Designing a minibinder against an oomycete Mrr domain protein

A leucine on a β-strand lay at the heart of this site, offering a nonpolar side chain next to a stretch of backbone that another strand could pair with. The target was a restriction endonuclease type IV Mrr domain-containing protein from Oomycota, possibly a single domain of it.

Target sequence: MLGTLRTNREKGLAFEQQVVRLMQTLNCELQATQQSRDGGIDHQGFWTLPDLEVDVVTQCKNESKPVGVHYVREFHGVLSFFPRTTMGLFASASGYSLYAQRFFLRMTHPAILCTVDTKSGRLTSFLLNDRAQTLLPKLTVGSLFVNQEHALALTYGDKILG

Starting minibinder, 93 residues: MSKSKPSFSLEEIVEQLVLFFAKVKRKNPNASFEGIVDPIEDGIYYVEVSLKDKKSGKSVVKEVIVDINKKEDFEKLKKFLKDARKEFFKLVK

Predicted complex (target, then binder):
Amino acid sequence: MLGTLRTNREKGLAFEQQVVRLMQTLNCELQATQQSRDGGIDHQGFWTLPDLEVDVVTQCKNESKPVGVHYVREFHGVLSFFPRTTMGLFASASGYSLYAQRFFLRMTHPAILCTVDTKSGRLTSFLLNDRAQTLLPKLTVGSLFVNQEHALALTYGDKILG
Amino acid sequence: MSKSKPSFSLEEIVEQLVLFFAKVKRKNPNASFEGIVDPIEDGIYYVEVSLKDKKSGKSVVKEVIVDINKKEDFEKLKKFLKDARKEFFKLVK
């Protein structure tokens, strides 16, 4: 059973907070922004790594269906107002459509698409486009099945994040 | 000191796999990897690593069993990962 039912607005805010907590475990400090929904930024902050610090802006979607391409295209448009040294992070509760993923691979701004399981609060996917990988050259994402449960592990150089 | 604590932990096994993936990726950016860590019985784990080179399609799958109550099995794990990495790079040259 789902427990207490929430409005779509409350589910969205809870997911946004969940993303903040998750990214904090990866040394990424995020703070909610005052921008409207049409402004397309839910959080702003910075990711502190051993040899660099990267500015990050985020957008989150807690929907039951995979995120469609129009959301990713919208996010790309918002990212155009930021320097190419600012990382875009999109977080979805339900993954991404194939068309969203195709557009993401061709984006001209560094971006990450991640999926966060709302029940556990854990990453289930963490995808970097080529520009994001260039900005974070030492970042590695590993897939593990521990006790038959899927988990992702992130490292930066020889340092394990989280 | 009869039945004390184990010599290492599941978290340390996972840590070794994660560091292993990072080492492989640094030398071969085309590498993809997956790890499995499953309990067989209390303190005994089945460990599997799967490495694939996306460019060539070549792959290595290796497995080992480690007992966290045996201190020598941590070195067994590290040697296993070292050997798997060497085998993969030899294959993919």
């Amino acid at each position: 059973m789902l427990g207490t039912l929430r409005t779509n607005r409350e589910k969205g805010l809870a997911f946004e907070q969940q993303v903040v907590r998750l990214m904090q475990t990866l040394n990424c400090e995020l703070q909610a922004t005052q921008q409207s929904r049409d402004g397309g930024i839910d959080h702003q902050g910075f990711w502190t790594l051993p040899d660099l610090e990267v500015d990050v802006v985020t957008q989150c979607k807690n929907e039951s269906k995979p995120v469609g391409v129009h959301y990713v295209r919208e996010f790309h448009g918002v990212l155009s107002f930021f320097p190419r040294t600012t990382m875009g992070l999109f977080a979805s509760a339900s993954g991404y459509s194939l068309y969203a993923q195709r557009f993401f691979l061709r984006m001209t701004h560094p971006a990450i698409l991640c999926t966060v399981d709302t029940k556990s609060g854990r990453l289930t996917s963490f995808l970097l486009n080529d520009r994001a990988q260039t900005l974070l050259p030492k970042l590695t994402v590993g897939s593990l099945f521990v006790n038959q449960e899927h988990a992702l592990a992130l490292t930066y150089g020889d340092k394990i994040l989280g | 000191m009869s039945k004390s604590k184990p010599s290492f932990s599941l978290e340390e096994i996972v840590e070794q796999l994660v560091l292993f993936f990072a080492k492989v990726k640094r030398k071969n950016p085309n590498a993809s990897f997956e790890g499995i860590v499953d309990p067989i019985e209390d303190g005994i784990y089945y460990v599997e690593v799967s490495l694939k080179d996306k460019k060539s399609g070549k792959s290595v799958v290796k497995e080992v069993i480690v007992d966290i109550n045996k201190k020598e099995d941590f070195e067994k794990l590290k040697k296993f990962l070292k050997d798997a990495r060497k085998e993969f790079f030899k294959l993919v040259k």

The binder's first helix lay across target L144 and its neighbours T140, G142, V146, A153, T155 and I160. Its first strand formed backbone hydrogen bonds with target S143, F145 and N147. Each mutant was made from, and compared with, the best design so far, called the template. All structures and changes in binding described here were predicted, not measured.

1. A22H/R26Y changed two residues of the binder's first helix: A22 rested on target T155, and R26 formed a salt bridge with target D158. The mutant ranked far lower, and no reliable complex emerged. Histidine may have crowded T155 while tyrosine removed a charge pair, but the two effects could not be separated.

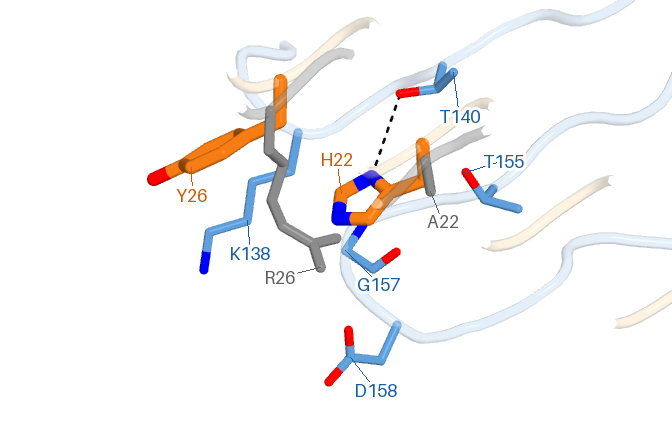
A22H/R26Y near target T155 and D158, with old side chains in gray, new ones in orange and target residues in blue. These views use one predicted model apiece and draw its polar contacts as dashes; some don't hold up in repeat predictions, and the text doesn't count them.

2. E11D/V18T/K25R also fell in the first helix, where E11 had no lasting contact, V18 touched target A153, T155 and I160, and K25 lay against target T140. Predicted affinity was higher, and this mutant became the template. D11 stayed free of the target, T18 kept A153 and I160, and R25 added a hydrogen bond to target Q133 while retaining T140. Arginine's reach was a plausible cause, although no edit was tested alone.

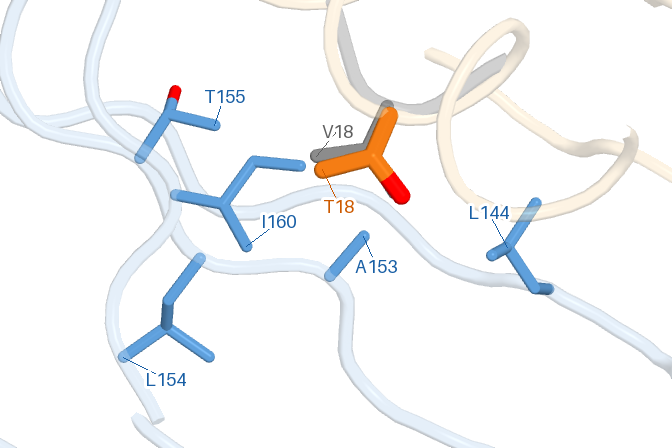
V18T among target A153, T155 and I160.

3. G35P replaced the glycine in the binder's first strand whose backbone bonded to target S143 and F145. Binding was predicted to be far weaker, and the binder could not be placed with confidence. Proline lacks an amide hydrogen and restricts the backbone, so it probably broke the strand pairing.

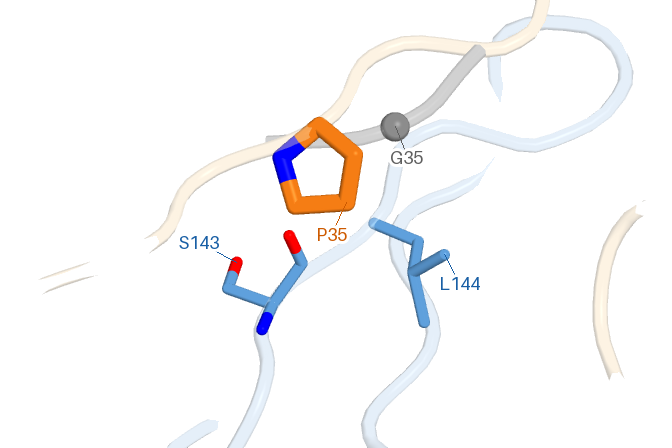
G35P beside target S143 and L144.

4. V14E/A22S/G35M altered the helix contacts with target V146 and T155, along with the glycine paired with S143 and F145. It ranked far below the template and gave no dependable binding arrangement. A charge against nonpolar V146 or a long side chain at the strand junction might have been responsible, and serine's share was unknown.

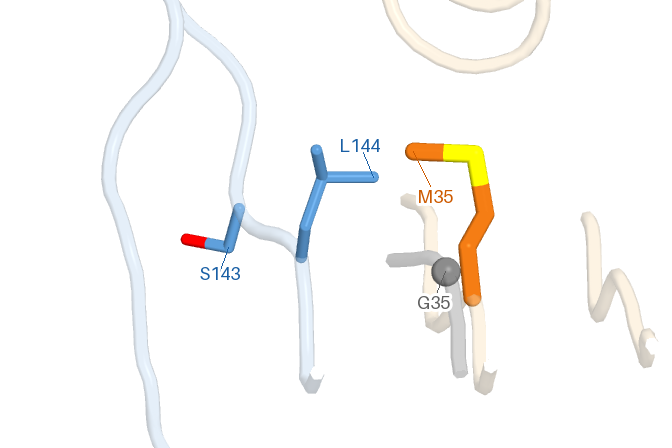
G35M beside target S143 and L144.

5. In F21R/R25K/F33W, the old F21 had covered target G142 and L144, R25 had engaged Q133 and T140, and F33, on the first strand, had touched T140. Predicted affinity was far lower, with the binder's position left uncertain. Burying arginine where a nonpolar ring had been seemed costly, though the other edits may have contributed.

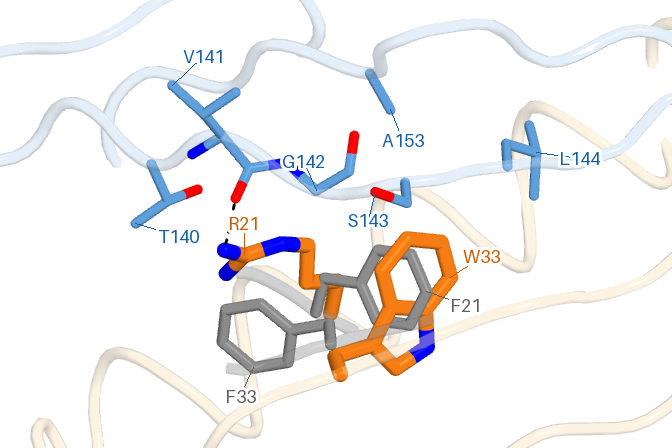
F21R/F33W near target T140, G142 and L144.

6. T18I/R25H/G35A edited the threonine against target A153 and I160, the arginine at Q133 and T140, and the strand-pairing glycine. The mutant ranked lower. I18 additionally reached target L144, H25 hydrogen-bonded to T140 instead of Q133, and A35 kept the backbone bonds. Losing the link to Q133 may have outweighed the extra nonpolar contact.

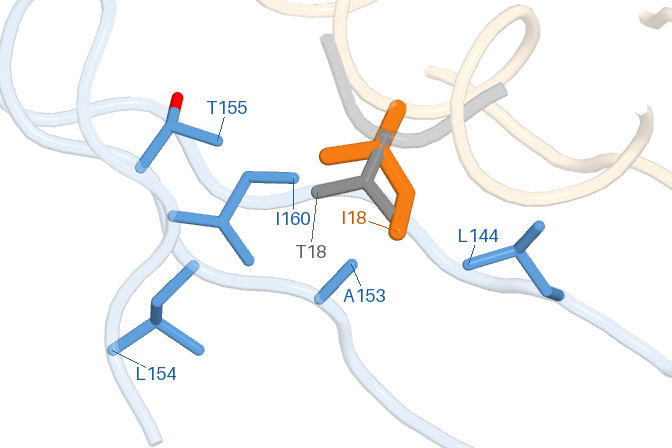
T18I among target L144, A153 and I160.

7. F89Q changed a residue in the binder's second helix that had no persistent contact with the target. The mutant was predicted to bind more tightly and became the template. Q89 made no such contact either, so the interface did not explain the gain.

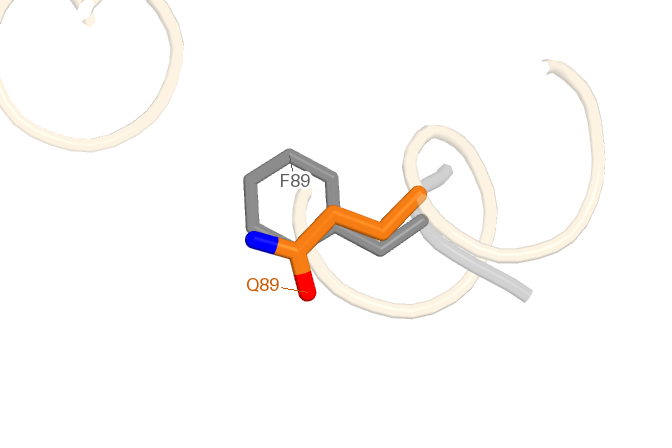
F89Q, with no target residue near enough to be drawn.

8. S4E/G35A/D38N combined a loop serine outside the interface, the pairing glycine, and a strand aspartate that hydrogen-bonded to the backbone of target Q148. The ranking hardly moved, and the template was retained. A35 preserved the pairing, N38 only grazed target N147 and Q148, and binder R25 gained a bond to the backbone of target L139. Either the aspartate's bond mattered little or the changes offset one another.

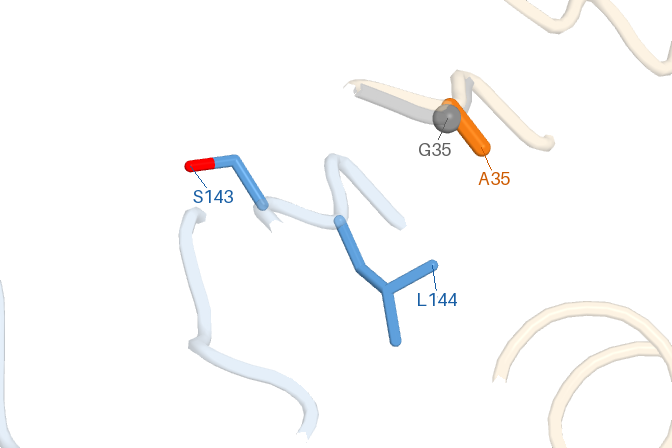
G35A next to target S143 and L144.

9. S59T added a methyl group in the binder's third strand, at a position that did not engage the target. Predicted affinity was essentially unchanged, and the edit was not kept. T59 likewise stayed out of the interface, consistent with a neutral result.

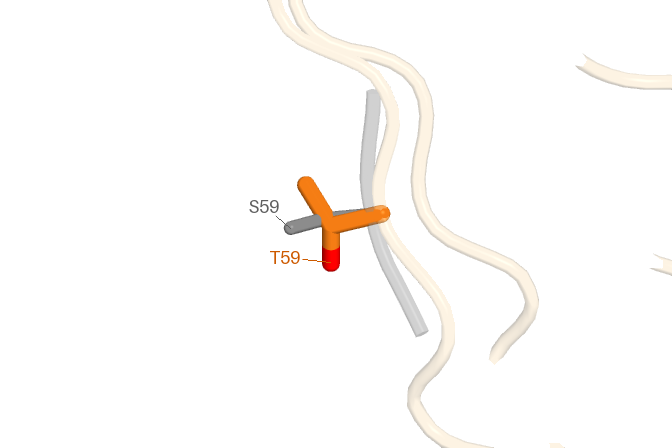
S59T, with no target residue close enough to show.

10. L17V/T18W changed adjacent helix residues, of which L17 had touched target L144 and T18 had touched A153 and I160. This mutant ranked far lower. V17 still met L144, while W18 spread onto target G142, S143, L144, A151 and L152 as well. Despite some gains elsewhere, binder F33 lost the G142 contact and the backbone bond to S143 that it had in the template. The large ring may have wedged the paired strands apart, so more contact need not mean a better fit.

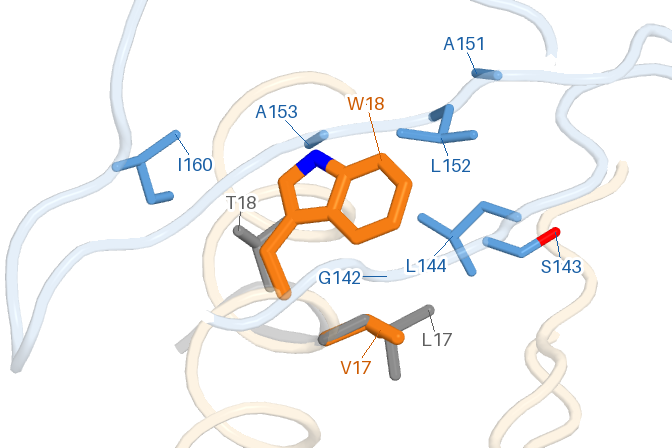
L17V/T18W near target G142, S143, L144 and A153.

11. E15K/L19N/F21P replaced two helix residues lying on target I160 and the phenylalanine that by then covered G142, L144 and A153. The mutant was predicted to bind more weakly. N19 still met I160, but K15 scarcely did, and P21 only brushed target T140 and G142. Binder F33 shifted from those two residues to L144. Loss of the ring, together with proline's strain on a helix, was a likely cause.

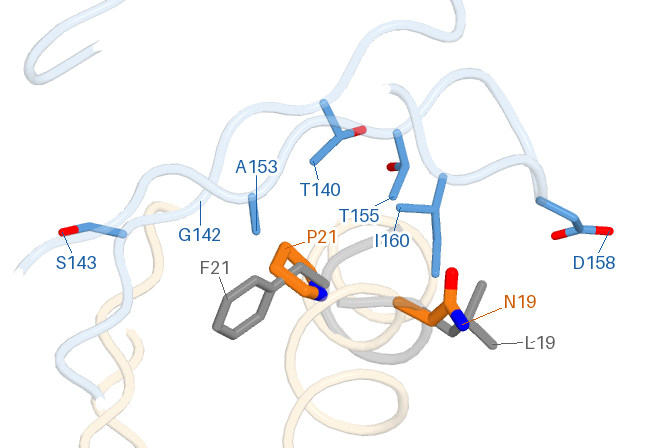
L19N/F21P near target T140, G142 and I160.

12. L17I/F21Y/R26Y altered the leucine on target L144, the phenylalanine beside it, and the arginine paired with target D158. It ranked far lower, and no convincing complex was modelled. A buried hydroxyl at position 21 or a β-branched residue at 17 could have disturbed the fit. R26Y, shared with mutant 1, was also suspect but was never isolated.

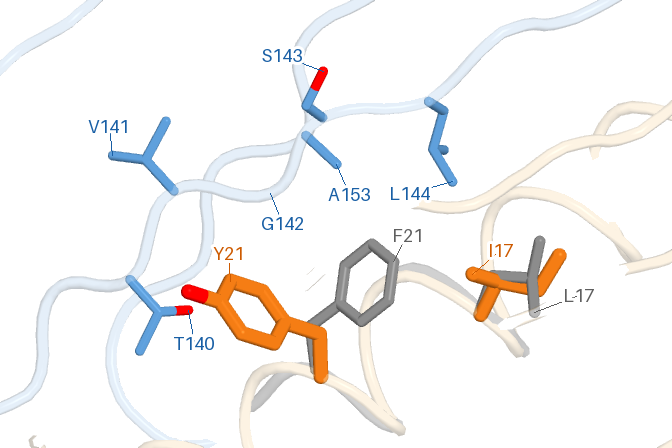
L17I/F21Y near target G142, L144 and A153.

13. G35A alone added a methyl group to the residue paired with target S143 and F145. Predicted affinity stayed about level, so the template stood. Both backbone partners were retained, and contact with target V146 passed from binder V14 to V37. Alanine apparently fitted, which suggested that the decline in mutant 6 came from its other edits.

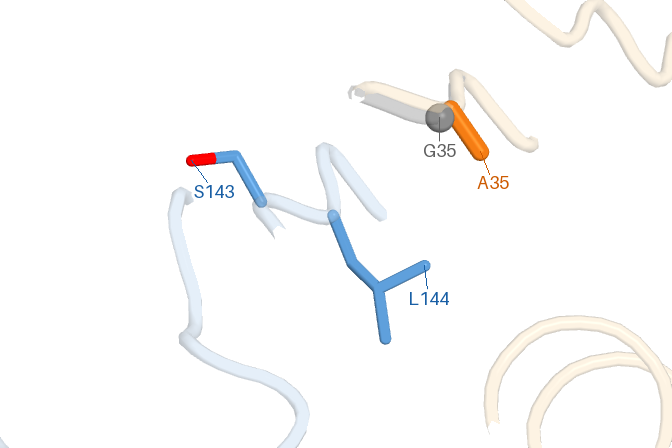
G35A alongside target S143 and L144.

14. F33S/R85G removed a strand phenylalanine that touched target T140 and G142 and bonded through its backbone to S143, plus a second-helix arginine without a stable contact. The mutant ranked higher and became the template. S33 kept only the backbone bond, and G85 remained outside the interface. The ring thus seemed dispensable, but the contacts did not explain the improvement or show which edit produced it.

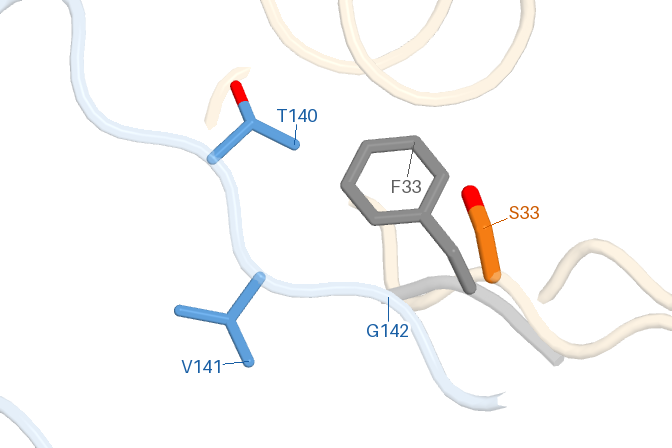
F33S beside target T140, V141 and G142.

15. K27E/G35A/P39E changed a helix lysine with no regular target partner, the pairing glycine, and a proline resting on target N147. It ranked about level with the template and was not carried forward. A35 kept the pairing and E39 made a backbone hydrogen bond to N147, while binder V14 and E15 lost touch with target V146 and I160. Gains and losses may have cancelled.

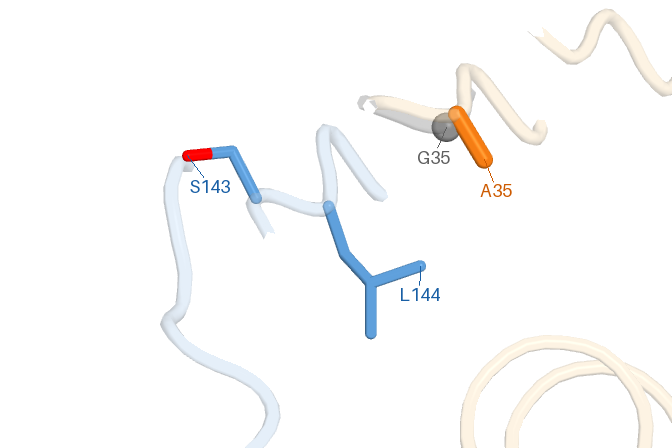
G35A with target S143 and L144.

The best design was mutant 14, which carried E11D/V18T/K25R/F33S/R85G/F89Q. It ranked far higher than the starting design, and its interface was predicted with confidence.

Final sequence: MSKSKPSFSLDEIVEQLTLFFAKVRRKNPNASSEGIVDPIEDGIYYVEVSLKDKKSGKSVVKEVIVDINKKEDFEKLKKFLKDAGKEFQKLVK

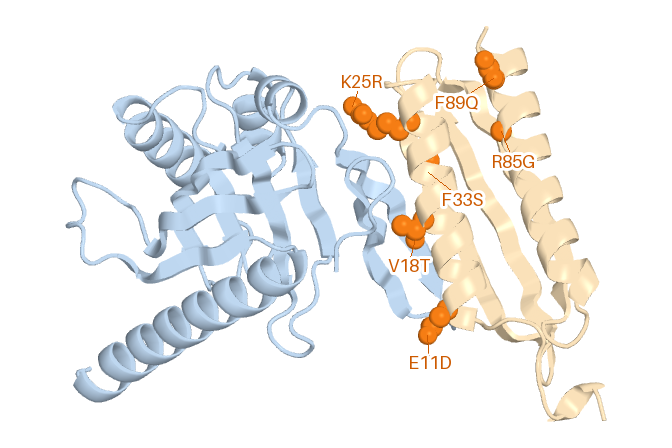
The final complex, with the target in pale blue, the binder in pale orange and side chains that differ from the start as orange spheres.

The predictions favored a binder strand paired with target S143, F145 and N147 through the backbone of positions 33, 35 and 37. Serine sufficed at 33, and position 35 accepted glycine or alanine. Proline there was strongly disfavored, as was a combination containing methionine.

On the binder's helix, the favored pattern was nonpolar L10 and V14 against target V146, L17 and F21 around target L144, and small A22 against target T155. A compact threonine at 18 met target A153 and joined E15 and L19 on I160, while arginine at 25 reached target Q133 and T140. Polar side-chain links looked less durable: the final model lacked the R25 hydrogen bond and the R26 salt bridge, although both mutants carrying R26Y ranked far lower. With the caution that these edits came in groups, the predictions argued against charge at 14 or 21, proline or tyrosine at 21, and bulky rings at 18 or 22.